A tryptophan set in a strand, with several tyrosines nearby, gave an aromatic character to the binding site on this target, a DUF427 domain-containing protein from Rhodospirillales. The binder was a nanobody (VHH) of 124 residues. All structures and binding outcomes here were predicted from modeled complexes, and none was measured.

Target sequence: MTDESHRAEISMAGEPYVAKVAGVTVARSDRAMVLEEVYGEKSYPPVIYFPREDVAAESLQPTDHHSHCPIKGDASYFTVKADGEALENAAWTYPQPLPQAAAVKGYVAFYPDKVIVERA

Starting nanobody: QVQLVESGGGLVQAGGSLTLSCVASGRTDSIKSMGWFRQAPGKEREFVAAIGLIHFHTNYADSVKGRFTISRDDAKNTVYLQMNSLKPEETAVYYCAASTSMPPESRAEEYDYWGQGTQVTVSS

In silico complex, binder last:
Amino acid sequence: MTDESHRAEISMAGEPYVAKVAGVTVARSDRAMVLEEVYGEKSYPPVIYFPREDVAAESLQPTDHHSHCPIKGDASYFTVKADGEALENAAWTYPQPLPQAAAVKGYVAFYPDKVIVERA
Amino acid sequence: QVQLVESGGGLVQAGGSLTLSCVASGRTDSIKSMGWFRQAPGKEREFVAAIGLIHFHTNYADSVKGRFTISRDDAKNTVYLQMNSLKPEETAVYYCAASTSMPPESRAEEYDYWGQGTQVTVSS
């Protein structure tokens, strides 16, 4: 049922982060959060979450795609558009997160195989 | 250069349970997500469930939400589909698929590698 070895922790990044598509900045924030997730002995790569207002609104096109995590909740998705590129389902958000993800409610994260996320 | 082999199919009574397994081999480091599709005789292949391998994200068809669970064992390069409360209309060949893209997509064209399938038959 619930697996206690599956945990997430959220903290402030503490430094500016930027997200880029083909060299074009689609997000930049001094207030990004870092989510660190483990499941048993597996540590997932840390994920940078941007406040929604720090993401270029014109870069996000909502899609019908969804995903679920038993400790973070239900994610909604966006195609990320920039510089003539359209990267389908490359960003996600938790509009109503479960408790362990509450601190990133409404924030936006990006898949790193599609969007470069790095310190500014 | 990735091979996917499904197992665990068989005959089960309606309301029963089965667990399917899919073992990946070959260049498995290129795989970023895996999923399950099914195809009943005379019907188009349909999405069942998918899981992201780099970030924990799952995706389920509406028809199976709450009854099916997809999970991953990284050490064994294996993805599982736990199917509970099976219905006769879920009789189908179940196919494992893998993608080099991270989002756990629901469209078959997003998947680069496919297994040969395993038969699941749900008797009424």

Numbering runs sequentially along each chain and follows no antibody scheme. In the starting model, the binder's CDR2 lay against target residues including Y39, H68 and W92, while its CDR3 met E88, N89 and the loop from Y111 to K114. Framework residue D74 formed a salt bridge with the target's K42. Each variant carried one substitution and was compared with the incumbent, the best design up to that point.

## Variant 1: position 102

Changing M to I at position 102, in CDR3, gave a variant that scored far below the incumbent. The methionine had packed against the target's Y111, P112 and D113, with a backbone hydrogen bond to D113. Isoleucine kept all of this, so the contacts did not explain the drop. Its stiffer, branched shape may have suited the loop less well.

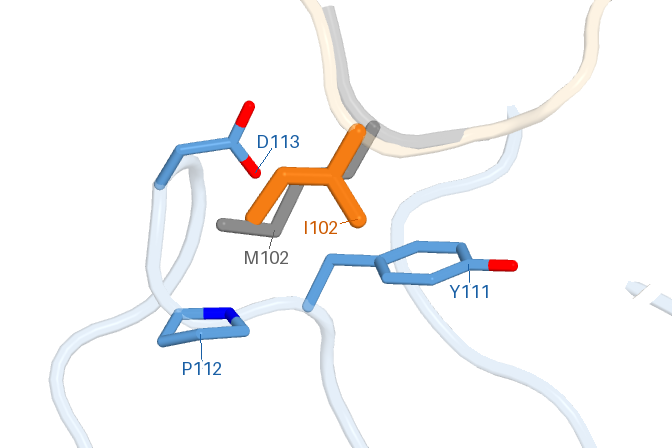
M to I at binder position 102, with the old side chain in gray, the new one in orange, and target residues Y111, P112 and D113 in blue. Throughout, dashed lines are the polar contacts of just the one model drawn; only those that persist from model to model count as bonds in the text.

## Variant 2: position 110

With E to K at position 110, in CDR3, the variant scored level with the incumbent. The glutamate had sat near the like charge of the target's E88, and lysine formed a salt bridge there instead. Better charge pairing brought no clear gain in this background, and the starting design stayed.

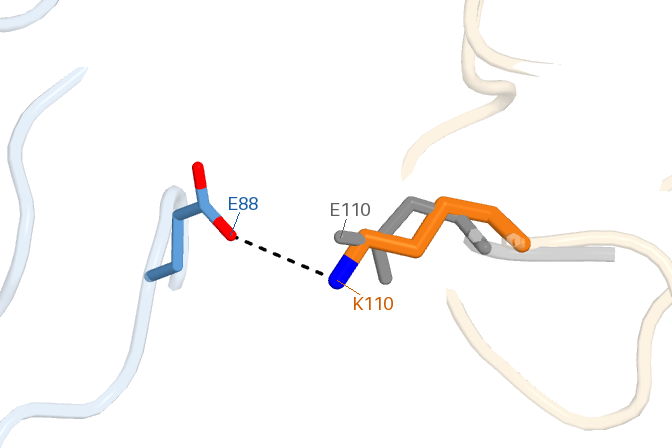
E to K at position 110, shown with the target's E88.

## Variant 3: position 59

The substitution of N to G at position 59, in CDR2, scored below the incumbent. Asparagine had only grazed the target's H65 and H66, and glycine made no lasting contact. Losing so light a touch seemed a thin explanation; glycine may also have loosened the neighboring backbone.

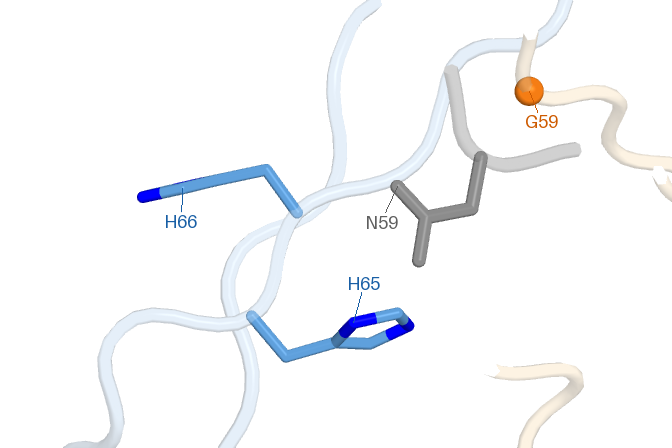
N to G at position 59, beside the target's H65 and H66.

## Variant 4: position 56

Going from F to I at position 56, in CDR2, put the variant far below the incumbent. The phenylalanine ring had rested against the target's H6, Y39, Y44, C69 and P70. Isoleucine kept H6, Y39 and Y44 and met E37, but no longer reached C69 or P70. A broad, flat ring probably spanned this pocket better than a smaller aliphatic group.

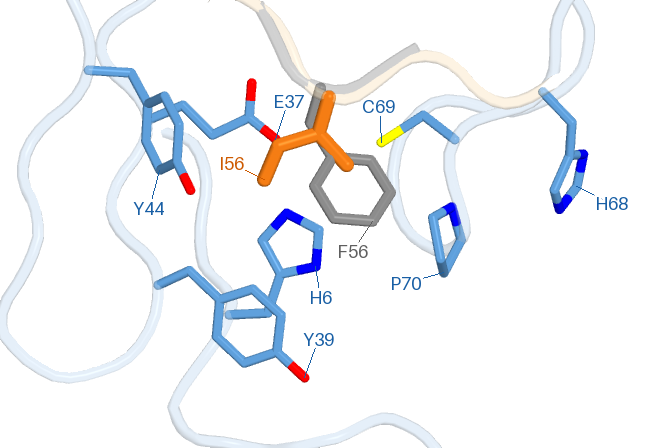
F to I at position 56, among target residues H6, E37, Y39, Y44, H68, C69 and P70.

## Variant 5: position 102

A variant with M to V at position 102 scored far below the incumbent. Valine gave up methionine's contacts with Y111, P112 and D113 and merely brushed the target's K114. CDR2 suffered too: the binder's I54, H55 and H57 lost their packing on P45, P112 and Y111, respectively. Since valine and isoleucine both branch close to the backbone, this position may have needed a long, flexible chain.

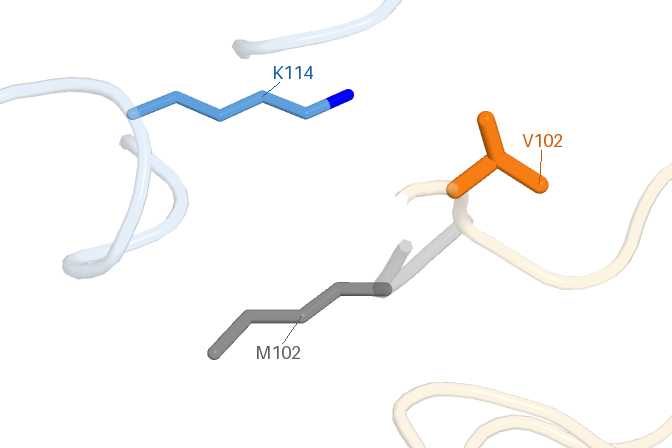
M to V at position 102 near the target's K114, with the old binder laid onto the new pose.

## Variant 6: position 107

After R to Q at position 107, in CDR3, the variant scored about even with the incumbent and was not kept. Arginine's salt bridge to the target's E88 disappeared, and glutamine found no steady partner. That ion pair apparently added little, as can happen when water competes for the charges.

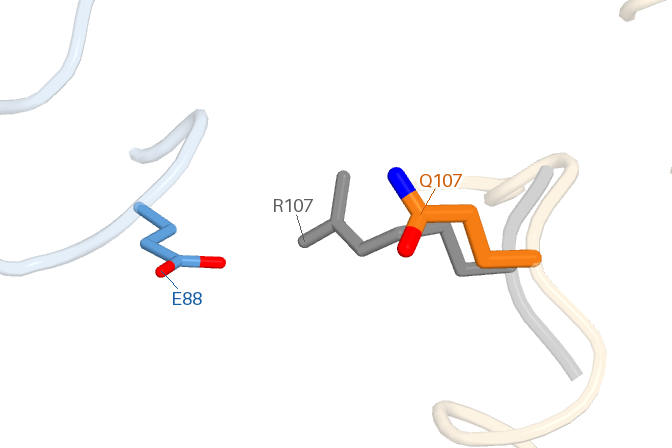
R to Q at position 107, shown with the target's E88.

## Variant 7: position 58

The change of T to G at position 58, in CDR2, scored far below the incumbent. Threonine had hydrogen-bonded to the backbone of the target's H68 through both its own backbone and its side chain. The glycine variant could not be placed with confidence, so its contacts were unknown. Removing the hydroxyl and freeing the backbone could each have disturbed this pairing.

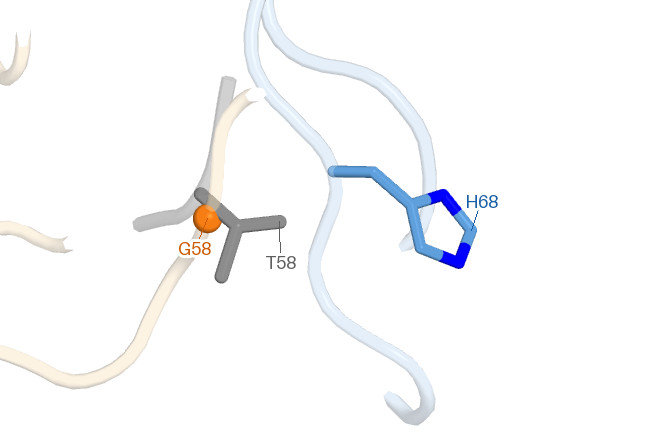
T to G at position 58, next to the target's H68.

## Variant 8: position 105

Substituting E to H at position 105, in CDR3, left the variant below the incumbent. Glutamate had packed on and hydrogen-bonded to the target's N89, despite lying near the acidic E88. Histidine kept the hydrogen bond but packed on the target's H65.

Elsewhere, the binder's P103 gained H65 and Y77, I54 lost P45, and M102 lost P112 while its backbone bond moved from D113 to K114. This rearrangement may have outweighed any relief from charge repulsion.

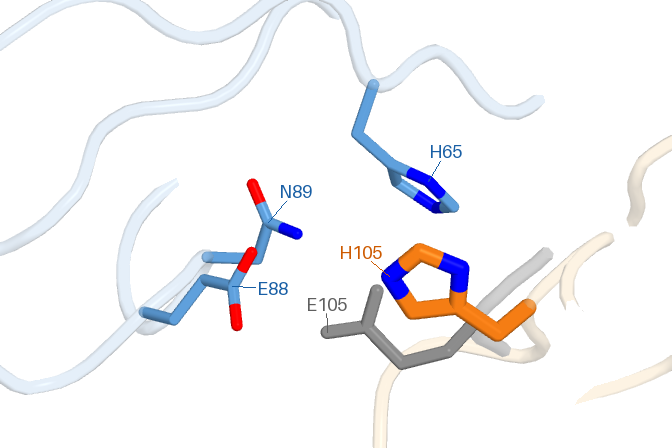
E to H at position 105, with the target's H65, E88 and N89.

## Variant 9: position 54

With I to A at position 54, in CDR2, the variant scored above the incumbent and replaced it. Isoleucine had packed on the target's P45, whereas alanine only skimmed Y44 and P45. Reduced contact did not itself explain the gain, but the smaller side chain may have let CDR2 settle more comfortably. A54 was carried forward.

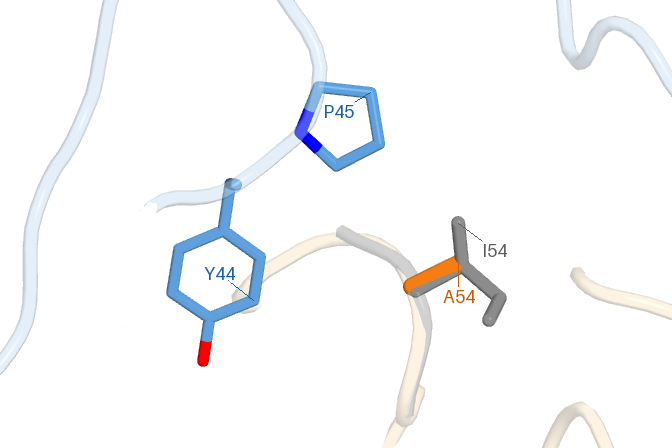
I to A at position 54, beside the target's Y44 and P45.

## Variant 10: position 110

Changing E to P at position 110 sent the variant far below the incumbent, which now carried A54. Proline removed the negative charge near the target's E88, but no reliable pose emerged. Because proline restricts the backbone and lacks an amide hydrogen, it may have distorted CDR3.

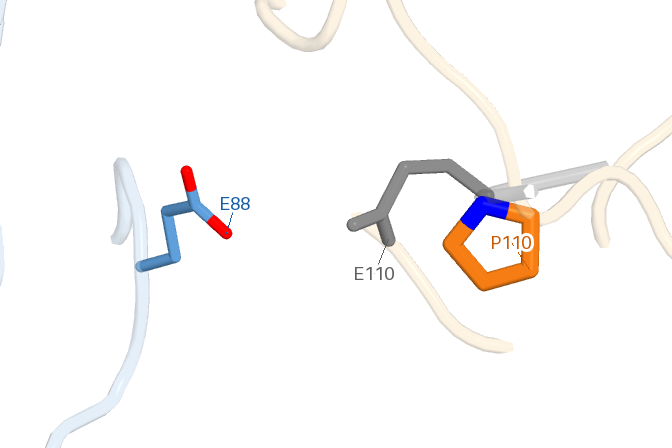
E to P at position 110 near the target's E88, with the variant laid onto the earlier design's pose.

## Variant 11: position 110

Made on the A54 background, E to K at position 110 scored above the incumbent. As before, a salt bridge to the target's E88 replaced a like-charge pairing. The local contacts did not reveal why it helped only now, though A54 was the sole difference between the backgrounds. The new incumbent carried both A54 and K110.

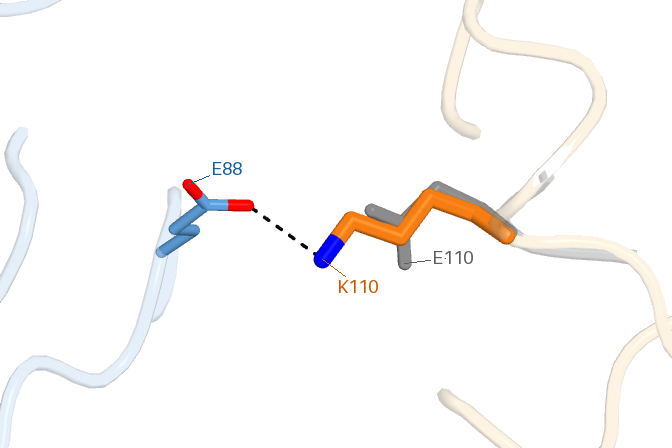
E to K at position 110 in the A54 design, shown with the target's E88.

## Variant 12: position 53

The variant with L to E at position 53, in CDR2, scored far below the incumbent. Leucine's backbone hydrogen bond to the target's K42 was lost, and glutamate only lightly touched Y44. The binder's H55 came away from W92, Y111 and P112, while P103 gained H65 and Y77 and M102 gained a backbone bond to K114. Leucine may have been holding CDR2 in shape.

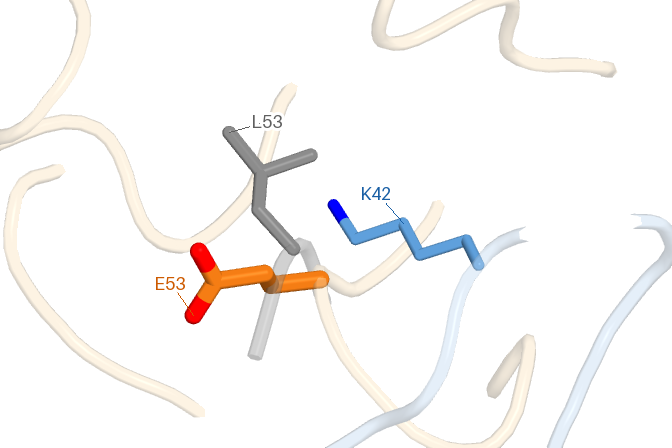
L to E at position 53, shown with the target's K42.

## Variant 13: position 105

For E to L at position 105, the score fell far below the incumbent's. Leucine packed on the target's H65 and N89 but could not supply glutamate's hydrogen bond to N89, and the binder's P103 lost its packing on N89. Histidine had kept that bond and cost less, albeit in an earlier background, which suggested that a polar side chain suited this spot.

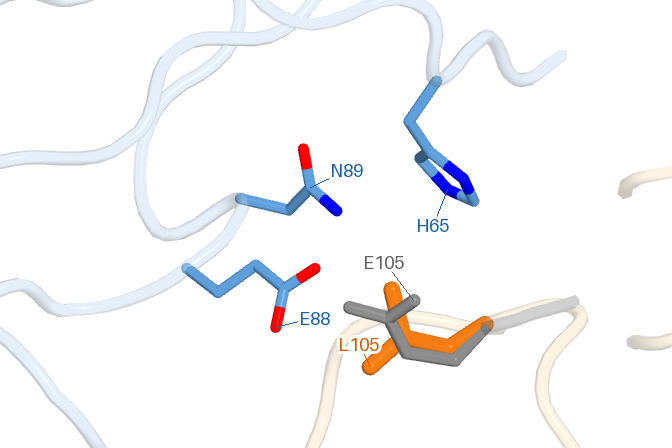
E to L at position 105, with the target's H65, E88 and N89.

## Variant 14: position 57

Switching H to M at position 57, in CDR2, scored far below the incumbent. Histidine had packed on the target's S67, W92 and Y111 and hydrogen-bonded to Y77, Y94 and Y111. Methionine retained only the packing on S67 and W92, although the binder's H55 gained V47. The likely cost was the loss of the ring nitrogens, which can pair with tyrosine hydroxyls far better than sulfur can.

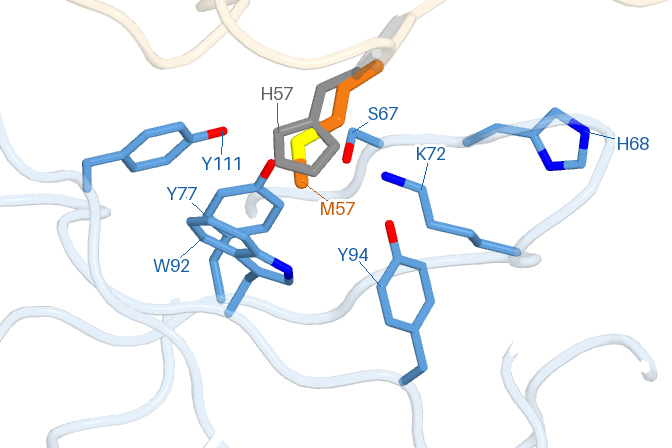
H to M at position 57, among target residues S67, H68, K72, Y77, W92, Y94 and Y111.

## Variant 15: position 110

A substitution of K to F at position 110 placed the variant far below the incumbent. The salt bridge to the target's E88 gave way to a glancing contact, and the binder's L53 lost its backbone bond to K42. Since glutamate had been tolerated here without a bridge, the bulky nonpolar ring was probably a liability in itself.

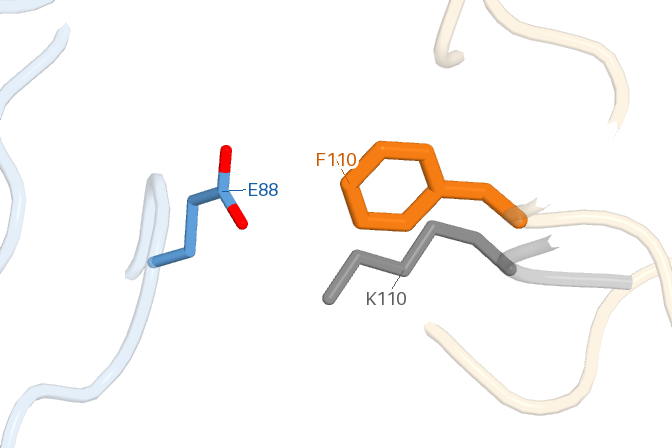
K to F at position 110, shown with the target's E88.

## Variant 16: position 53

With L to F at position 53, the variant scored far below the incumbent. Phenylalanine held no stable target contact, and the backbone bond to K42 was gone. The binder's H55 and M102 both lost P112, and S101 lost its hydrogen bond to K114. As with glutamate, P103 gained H65 and Y77, and M102 bonded to K114 through its backbone. Leucine's shape, beyond simple hydrophobicity, seemed to matter.

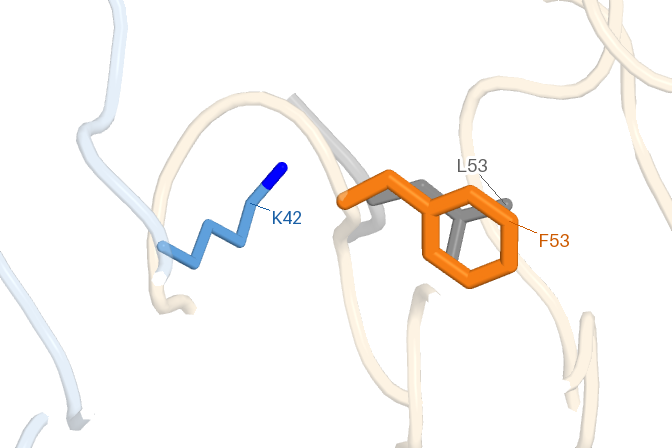
L to F at position 53, shown with the target's K42.

## The resulting design

The best design was variant 11, combining I to A at position 54 with E to K at position 110. It scored far above the starting nanobody, and its interface was predicted with confidence.

Final nanobody: QVQLVESGGGLVQAGGSLTLSCVASGRTDSIKSMGWFRQAPGKEREFVAAIGLAHFHTNYADSVKGRFTISRDDAKNTVYLQMNSLKPEETAVYYCAASTSMPPESRAEKYDYWGQGTQVTVSS

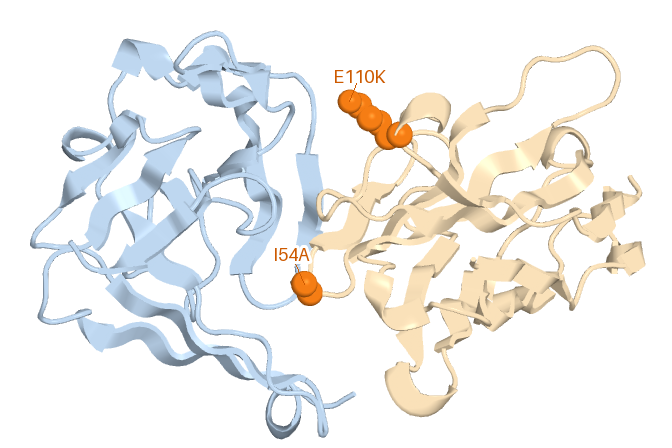
The whole final complex, with the target in pale blue, the binder in pale orange, and side chains that differ from the start as orange spheres.

In CDR2, the predictions favored an aromatic F56 reaching from the target's Y39 to P70, H57 bonding to the tyrosines around W92, and T58 paired with the backbone of H68. They also preferred leucine at position 53 and a small alanine at position 54.

In CDR3, they favored unbranched M102 against the target's Y111 to D113, polar E105 at N89 and, once A54 was present, K110 opposite E88. The charge at position 107 appeared dispensable.

The changes to avoid, by these predictions, were glycine at 58 or 59, glutamate or phenylalanine at 53, aliphatic replacements for the rings at 56 and 57, isoleucine or valine at 102, histidine or leucine at 105, and proline or phenylalanine at 110.